Student: The target is glutathione-specific gamma-glutamylcyclotransferase from Tokpelaia, possibly just one domain: MFCCIRFLSPCLDMNDFWVFAYGSLMWSPGFFYDDVQPTRLLGYHRRLCIYSFHYRGTPKQPGLVLGLINGGVCDGLSFHIPQRRAQTSYEYLIQREQLNGVYKERSLLLSLKDGRKVQGLVFVADFMHPQYAGFLDSDKIAEIVSKAKGKTGSNKEYVLRTVRHLQGLDVRDYLLERIFHKLLRFQA

The starting design is a 67-residue minibinder: MEEPIYYDLPPVYVDGIEIKGLYEFVEDEDDLLYYLVELENGEKVKFYADELGSTLEELAEKVKEKR

This is the structural model for those sequences.
């Protein structure tokens, strides 16, 4: 039960919790965990739907980074964070994932590969935020990604690296795979 | 991407018939995600991503409505 500041007792402020990873958290969590499970999230899918004005693009030539959008199915990883690490890990996640408030924090039911169903923390795209890019087709996404560069590097590098990490984890994602193949043509 | 992506589901039923899983597709023309929901009796029901719902119970209700 994350974000839950309740009646205080001699115990900790936060209980242990699960967090769902669908992007860079899958290979670079940055927090201590004592369990990790392949996970299926019903009702959401991965999409390059968040404008990047600083790290993978500029205000004049914005890039695109991942978010979770309502609809579909998303395979990823869920990490269990024990109670003794819960408060500090939650604060880390908020700092990392709530950049400019482009994501909403949700508590959603996660289907773990070992058969368990657990409530977990999921950061989903806020379709009301100005950085939400709306519904762009793969040609438009590839065009944006192929041109944008920011403080941490090119948007193309971000997308290609992301798809290769997913491939290494045996996670399929048709939308990202379409973008990946279009970007390989632009590298020439 | 010739092979559809398959998602098995925890047990969920519509009128006593189990939903076995979902096959995921992308339409070439407009890049829309859609799914074929497969029932244990072999019946398949098509949904676009935004039509699936966000819980197994919602999925079952939507399958019942389309049958």
């Amino acid at each position: 039960m994350f974000c839950c500041i309740r009646f205080l007792s001699p115990c900790l402020d936060m209980n242990d919790f699960w967090v769902f990873a669908y992007g860079s958290l899958m290979w670079s969590p940055g927090f201590f965990y004592d369990d990790v499970q392949p996970t299926r999230l019903l009702g959401y899918h991965r999409r390059l739907c968040i404008y990047s004005f600083h790290y993978r693009g500029t205000p004049k030539q914005p890039g695109l980074v991942l978010g979770l959008i309502n609809g579909g199915v998303c395979d990823g990883l869920s990490f269990h964070i024990p109670q003794r690490r819960a408060q500090t890990s939650y604060e880390y996640l908020i700092q990392r994932e709530q950049l400019n408030g482009v994501y909403k924090e949700r508590s959603l039911l996660l289907s773990l590969k070992d058969g368990r169903k657990v409530q977990g923390l999921v950061f989903v795209a806020d379709f009301m935020h100005p950085q939400y890019a709306g519904f762009l087709d793969s040609d438009k996404i590839a065009e944006i990604v192929s041109k944008a560069k920011g403080k941490t590097g090119s948007n193309k590098e971000y997308v290609l690296r992301t798809v290769r990490h997913l491939q290494g984890l045996d996670v399929r994602d048709y939308l990202l795979e379409r973008i990946f193949h279009k970007l390989l043509r632009f590298q020439a | 991407m010739e092979e559809p992506i398959y998602y098995d589901l925890p047990p969920v039923y519509v009128d006593g018939i189990e939903i076995k899983g979902l096959y995921e597709f992308v339409e070439d023309e407009d890049d829309l995600l859609y799914y074929l929901v497969e029932l244990e009796n072999g019946e398949k029901v098509k949904f676009y991503a935004d039509e699936l719902g966000s819980t197994l119970e919602e999925l079952a209700e939507k399958v019942k409505e389309k049958r």

Where does it sit?

Tutor: Binder Y35 and A49 hydrogen-bond to the backbone of a target strand at V73 and G72, while binder Y7 and D8 engage target R40. Binder I5, V26 and L33 cover a patch around target Y174 and L175, and binder D28 and D31 form salt bridges with R178 on the same target helix. Every structure and outcome here is computed, not measured.

Student: Binder Y7 lies against target R40, V73 and D75, and binder L33 against target H45 and L175. Quick check on Y7F with L33M: gain, loss, or wash?

Tutor: A predicted wash, so the start remains the current lead. Both side chains keep their partners, and binder E27 gains a backbone hydrogen bond to target R178. These conservative substitutions seem tolerated together.

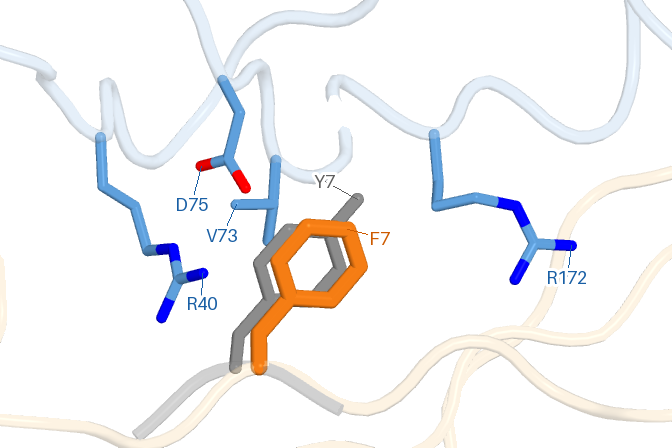
Y7F beside target R40, V73, D75 and R172, with the old side chain gray, the new one orange and target residues blue. Here and below, any dashes link polar atoms that lie close in one sampled model; the description keeps to bonds found in a majority of the models.

Student: Binder loop residue P10 grazes target K117. Would a variant pairing P10A with L33M be preferred over the current lead?

Tutor: Yes, it is predicted to bind better, and both substitutions carry forward. A10 has no steady contact, M33 keeps leucine's partners, and the E27 bond appears again. Removing proline may relax the loop, but the contacts don't explain the gain.

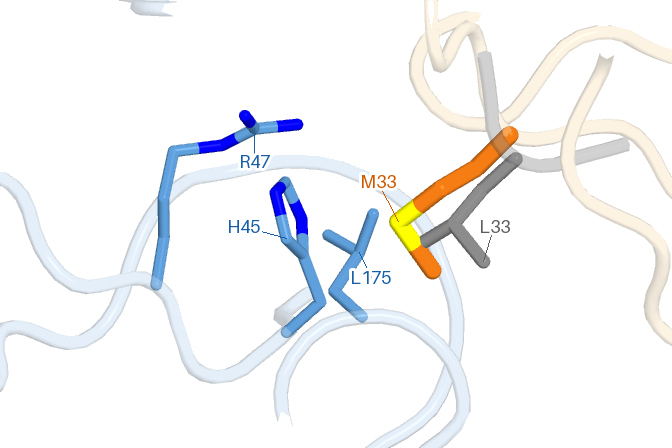
L33M beside target H45, R47 and L175.

Student: Binder A49 touches target G71 and shares a backbone hydrogen bond with G72, which binder L52 also touches. Where does A49P with L52I land relative to the current lead?

Tutor: Above it in the predictions, making this the current lead. Those contacts persist, and binder G53 gains a backbone hydrogen bond with target G43. Proline and branched isoleucine both restrict the backbone, so together they may settle the loop against the target.

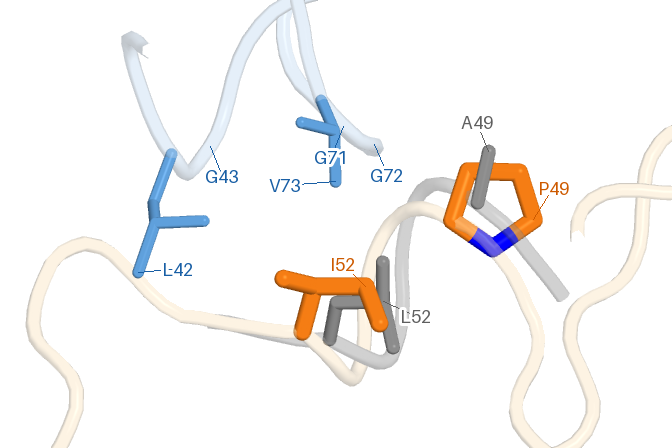
A49P and L52I beside target L42, G43, G71, G72 and V73.

Student: Binder D8 has a salt bridge and a backbone hydrogen bond with target R40, and binder E27 has its bond to target R178. With D8Y and E27Y, would the binder hold on more firmly?

Tutor: No, far less firmly, by prediction. It has no reliable placement from which to read contacts. Removing two acids probably weakens attraction to this arginine-rich site.

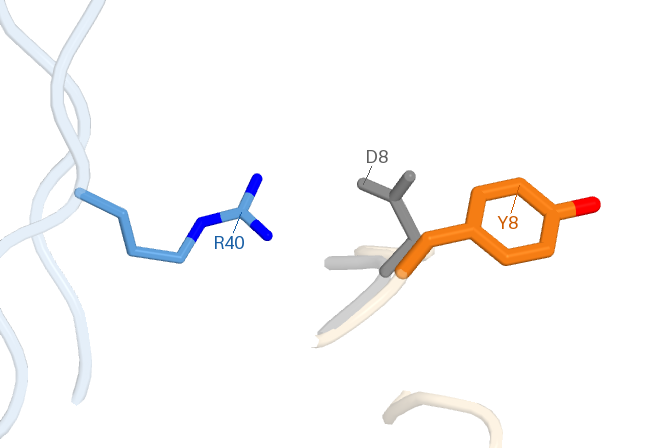
D8Y near target R40, with the variant laid onto the earlier design's pose.

Student: Binder E2 rests on target Y174, and binder P49 on target G71. Compare E2D plus P49V with the current lead: which binds more tightly?

Tutor: The current lead, by a wide predicted margin. The shorter D2 hardly reaches target Y174. V49 keeps proline's contacts and adds target H45, but binder G53 loses its bond to target G43. Lost reach or an altered loop could be responsible.

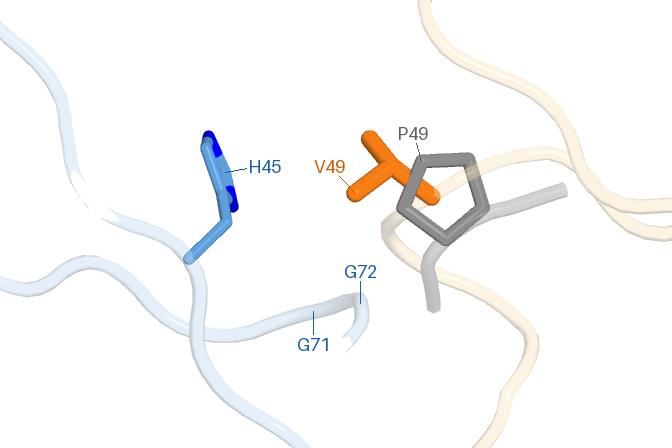
P49V beside target H45, G71 and G72.

Student: Y7M replaces the ring lying on target R40, V73 and D75, and E27R reverses a charge near target R178. Is the pair expected to enhance or reduce affinity?

Tutor: It is expected to reduce it greatly, and the binder's position becomes uncertain. Methionine may cover that surface less well than a flat ring, or the added arginine may repel the target's.

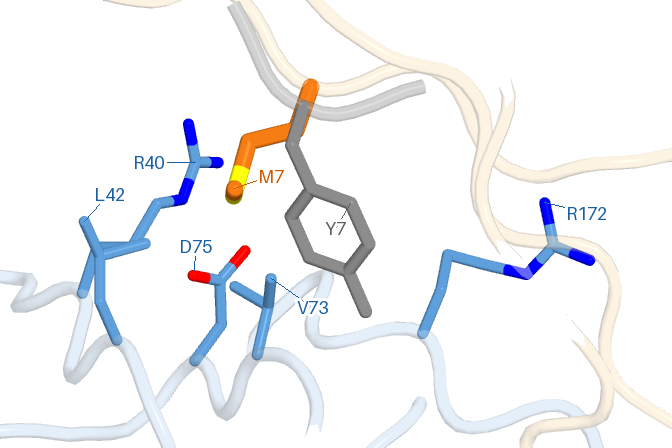
Y7M laid onto the earlier design's pose, near target R40, L42, V73, D75 and R172.

Student: Binder G53 bonds to target G43, and L56, in the binder's helix, leans on target L42. G53N with L56D: gain, loss, or wash?

Tutor: A predicted loss. N53 touches target G43 without the backbone bond, and D56 trades hydrophobic packing for a salt bridge with target K117. That bridge apparently cannot make up for what is lost.

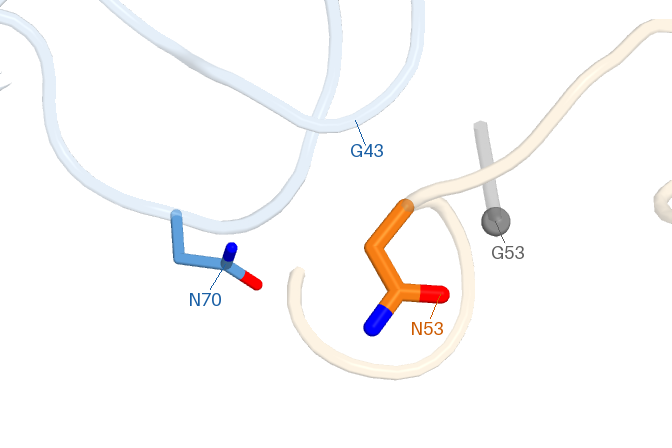
G53N beside target G43 and N70.

Student: Binder L9 only brushes target R40, while binder E27 bonds to target R178. Would L9V with E27K be preferred over the current lead?

Tutor: No, the current lead is predicted to bind far better. The binder shifts, neither new residue makes steady contact, and binder E2 leaves target Y174. Charge reversal near target R178 is a plausible cause, though L9V may contribute.

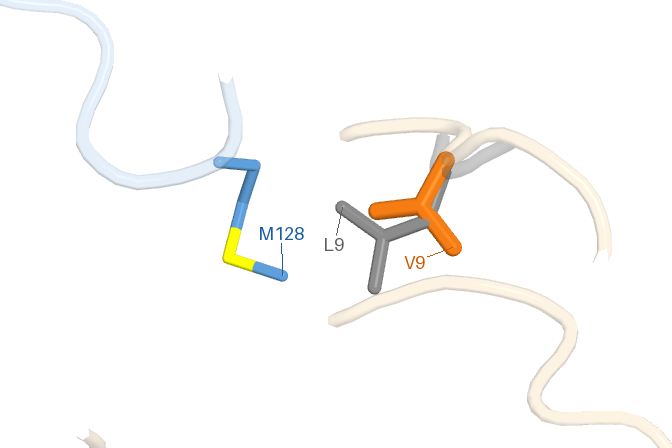
L9V near target M128, with the old binder laid onto the new pose.

Student: Binder I5 covers target R172, D173 and Y174, and binder M33 spans target H45 and L175. Where does I5Q with M33Y land?

Tutor: Far below the current lead, as modelled. Of those target partners, Q5 keeps only R172 and Y33 only H45. Binder D31 picks up target L175, but binder V26 loses it, and binder V26 and Y35 lose hydrogen bonds to target R178 and V73. A polar amide and a bulky ring probably fit this hydrophobic patch poorly.

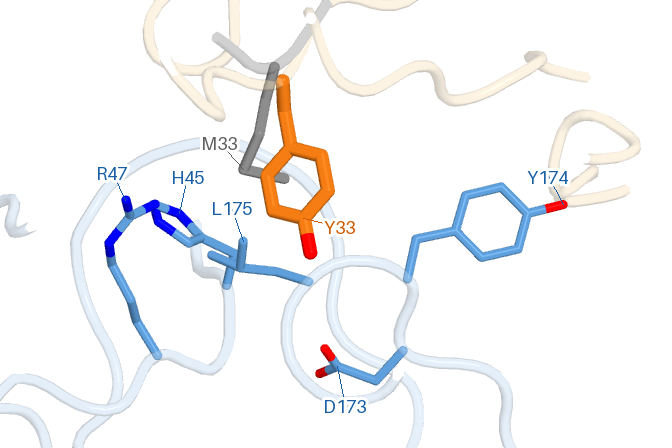
M33Y beside target H45, R47, D173, Y174 and L175.

Student: Binder D31 bonds to target S138 and R178, though it sits near the like-charged D137. Binder Y35 touches target G72 and bonds to V73. Would D31Y with Y35E hold on more firmly?

Tutor: No, the predicted hold is far weaker, with no dependable placement. Both substitutions remove side chains that hydrogen-bond to the target's backbone, which likely outweighs any relief of repulsion.

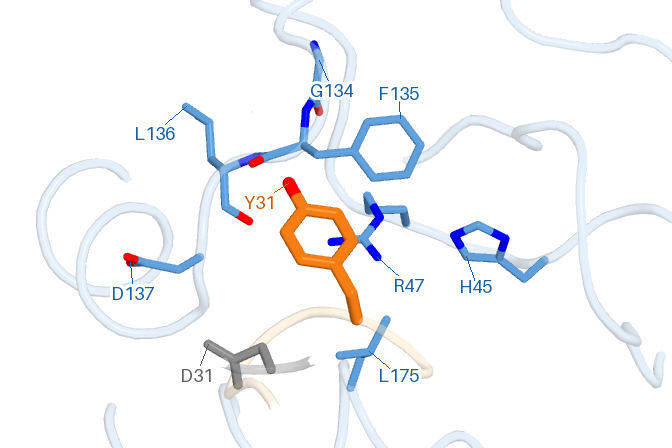
D31Y laid onto the earlier design's pose, near target residues including H45, R47, D137 and L175.

Student: Binder M33 contacts target H45 and L175, and binder L56 contacts target L42. Which binds more tightly, M33P with L56P or the current lead?

Tutor: The current lead is predicted to, by far. P33 makes no steady contact, and binder V26 loses target L175 and R178. P56 still meets target L42, while binder I52 and T55 gain target L42 and L109. Proline lacks a backbone amide hydrogen, so it may distort both strand and helix.

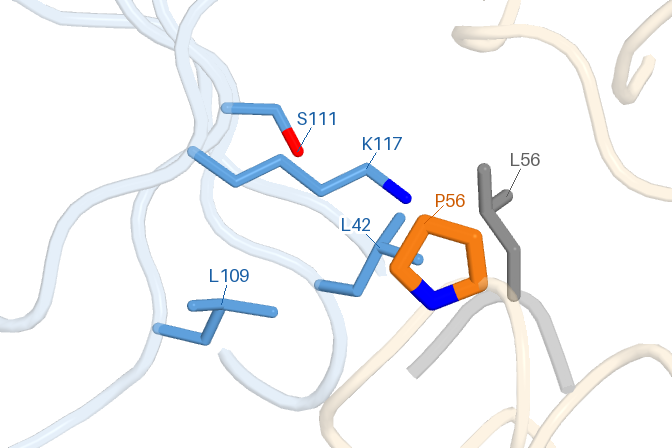
L56P beside target L42, L109, S111 and K117.

Student: Binder F47, in a strand, has no steady target contact, and binder loop residue S54 skims target L42. Should F47L with S54A enhance or reduce affinity?

Tutor: It is expected to enhance it, and this variant becomes the current lead. Neither residue gains contacts, but binder E2 forms a salt bridge with target R178, and binder I52 reaches target L42. The effect may be indirect, through repacking within the binder.

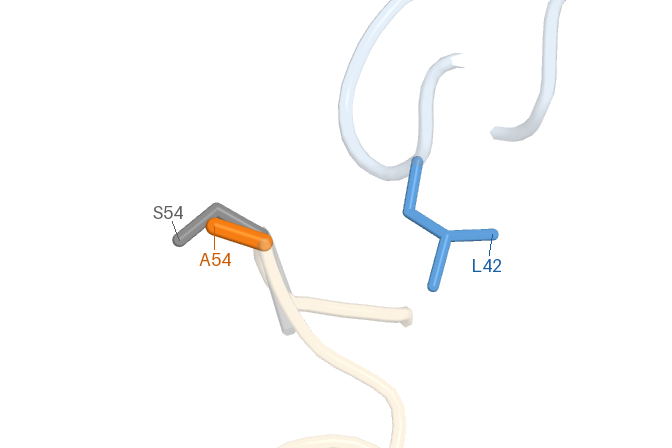
S54A beside target L42.

Student: Y7F again alters the ring on target R40, V73 and D75, now with M33I at target H45 and L175. Gain, loss, or wash?

Tutor: A computed loss. Both keep their partners, and binder Y35 adds packing against target V73, so the contacts don't explain it. Since Y7F is tolerated alongside L33M, isoleucine's shape is a suspect, but nothing isolates it.

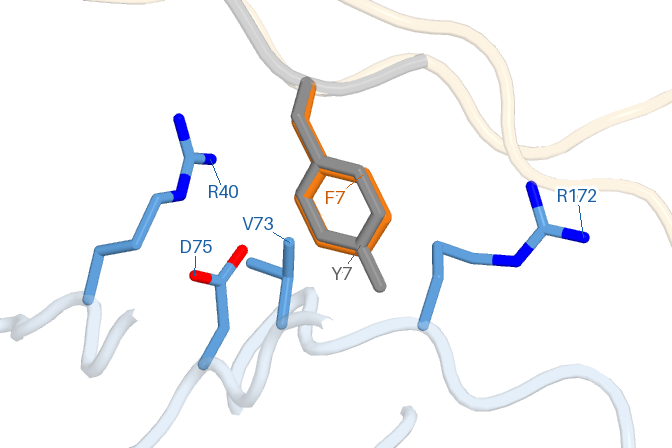
Y7F beside target R40, V73, D75 and R172.

Student: Binder I5 and V26 both touch target Y174, with V26 also meeting target L175 and R178. Would I5D with V26E be preferred?

Tutor: No, predicted binding is far better for the current lead. The variant finds no convincing position. Even with arginines nearby, burying acids against a hydrophobic patch is probably costly.

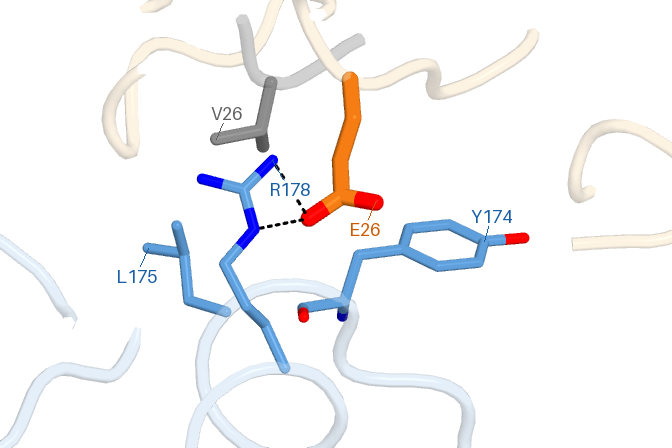
V26E beside target Y174, L175 and R178.

Student: Binder F25 lightly touches target Y174, and binder E27 bonds to target R178. Where does F25L with E27Y land?

Tutor: Far below the current lead in the predictions, with its placement unresolved. Every variant replacing E27 fares much worse, suggesting its charge matters even though its bond uses the backbone. Each carries a second substitution, however.

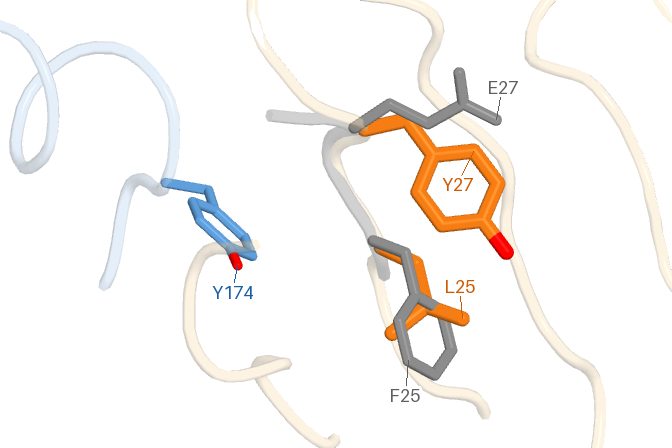
E27Y and F25L near target Y174, laid onto the earlier design's pose.

Student: Binder D8 pairs with target R40, and binder P49 meets target G71 and G72. Would D8N with P49A grip more firmly?

Tutor: No, much less firmly, as modelled. N8 keeps the backbone bond but loses the salt bridge, while A49 keeps proline's contacts. Binder E2 also loses its bonds to target Y174 and R178. Lost charge, a looser loop, or both may be responsible.

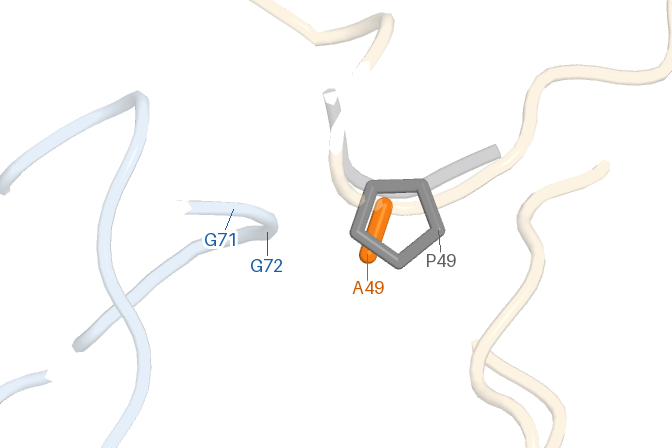
P49A beside target G71 and G72.

Student: Which design is best overall?

Tutor: The one carrying P10A, L33M, F47L, A49P, L52I and S54A, predicted to bind far better than the start, with a confidently modelled interface: MEEPIYYDLAPVYVDGIEIKGLYEFVEDEDDLMYYLVELENGEKVKLYPDEIGATLEELAEKVKEKR

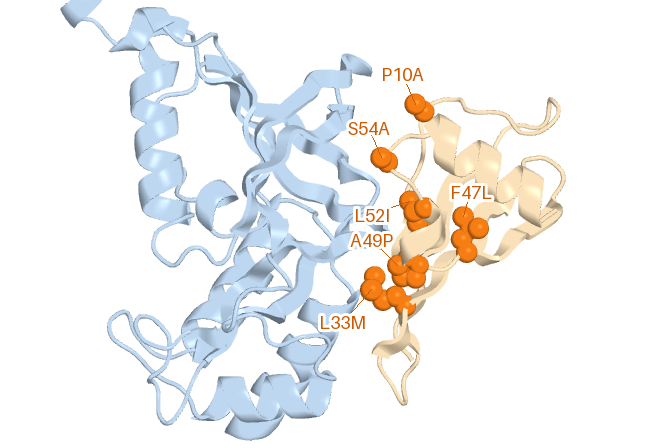
The final complex, with the target pale blue, the binder pale orange and side chains that differ from the start as orange spheres.

Student: What does this target want from a binder?

Tutor: The predictions favor acids facing its arginines: binder D8 at target R40, and binder E2, E27, D28 and D31 around target R178. They favor hydrophobic binder I5, V26 and M33 over target H45, Y174 and L175, and binder I52 and L56 against target L42. Along the target strand around V73, they favor an aromatic ring at binder position 7 and a hydrogen-bonding tyrosine at 35, with binder P49 and G53 bonding backbone to backbone with target G72 and G43.

Because substitutions come in pairs, individual roles remain inferences. Still, the predicted gains come from modest changes, mostly in loops, that preserve these contacts. The predictions disfavor removing or reversing the acids, putting polar groups on the hydrophobic patches, and placing proline in the binder's strands or helix.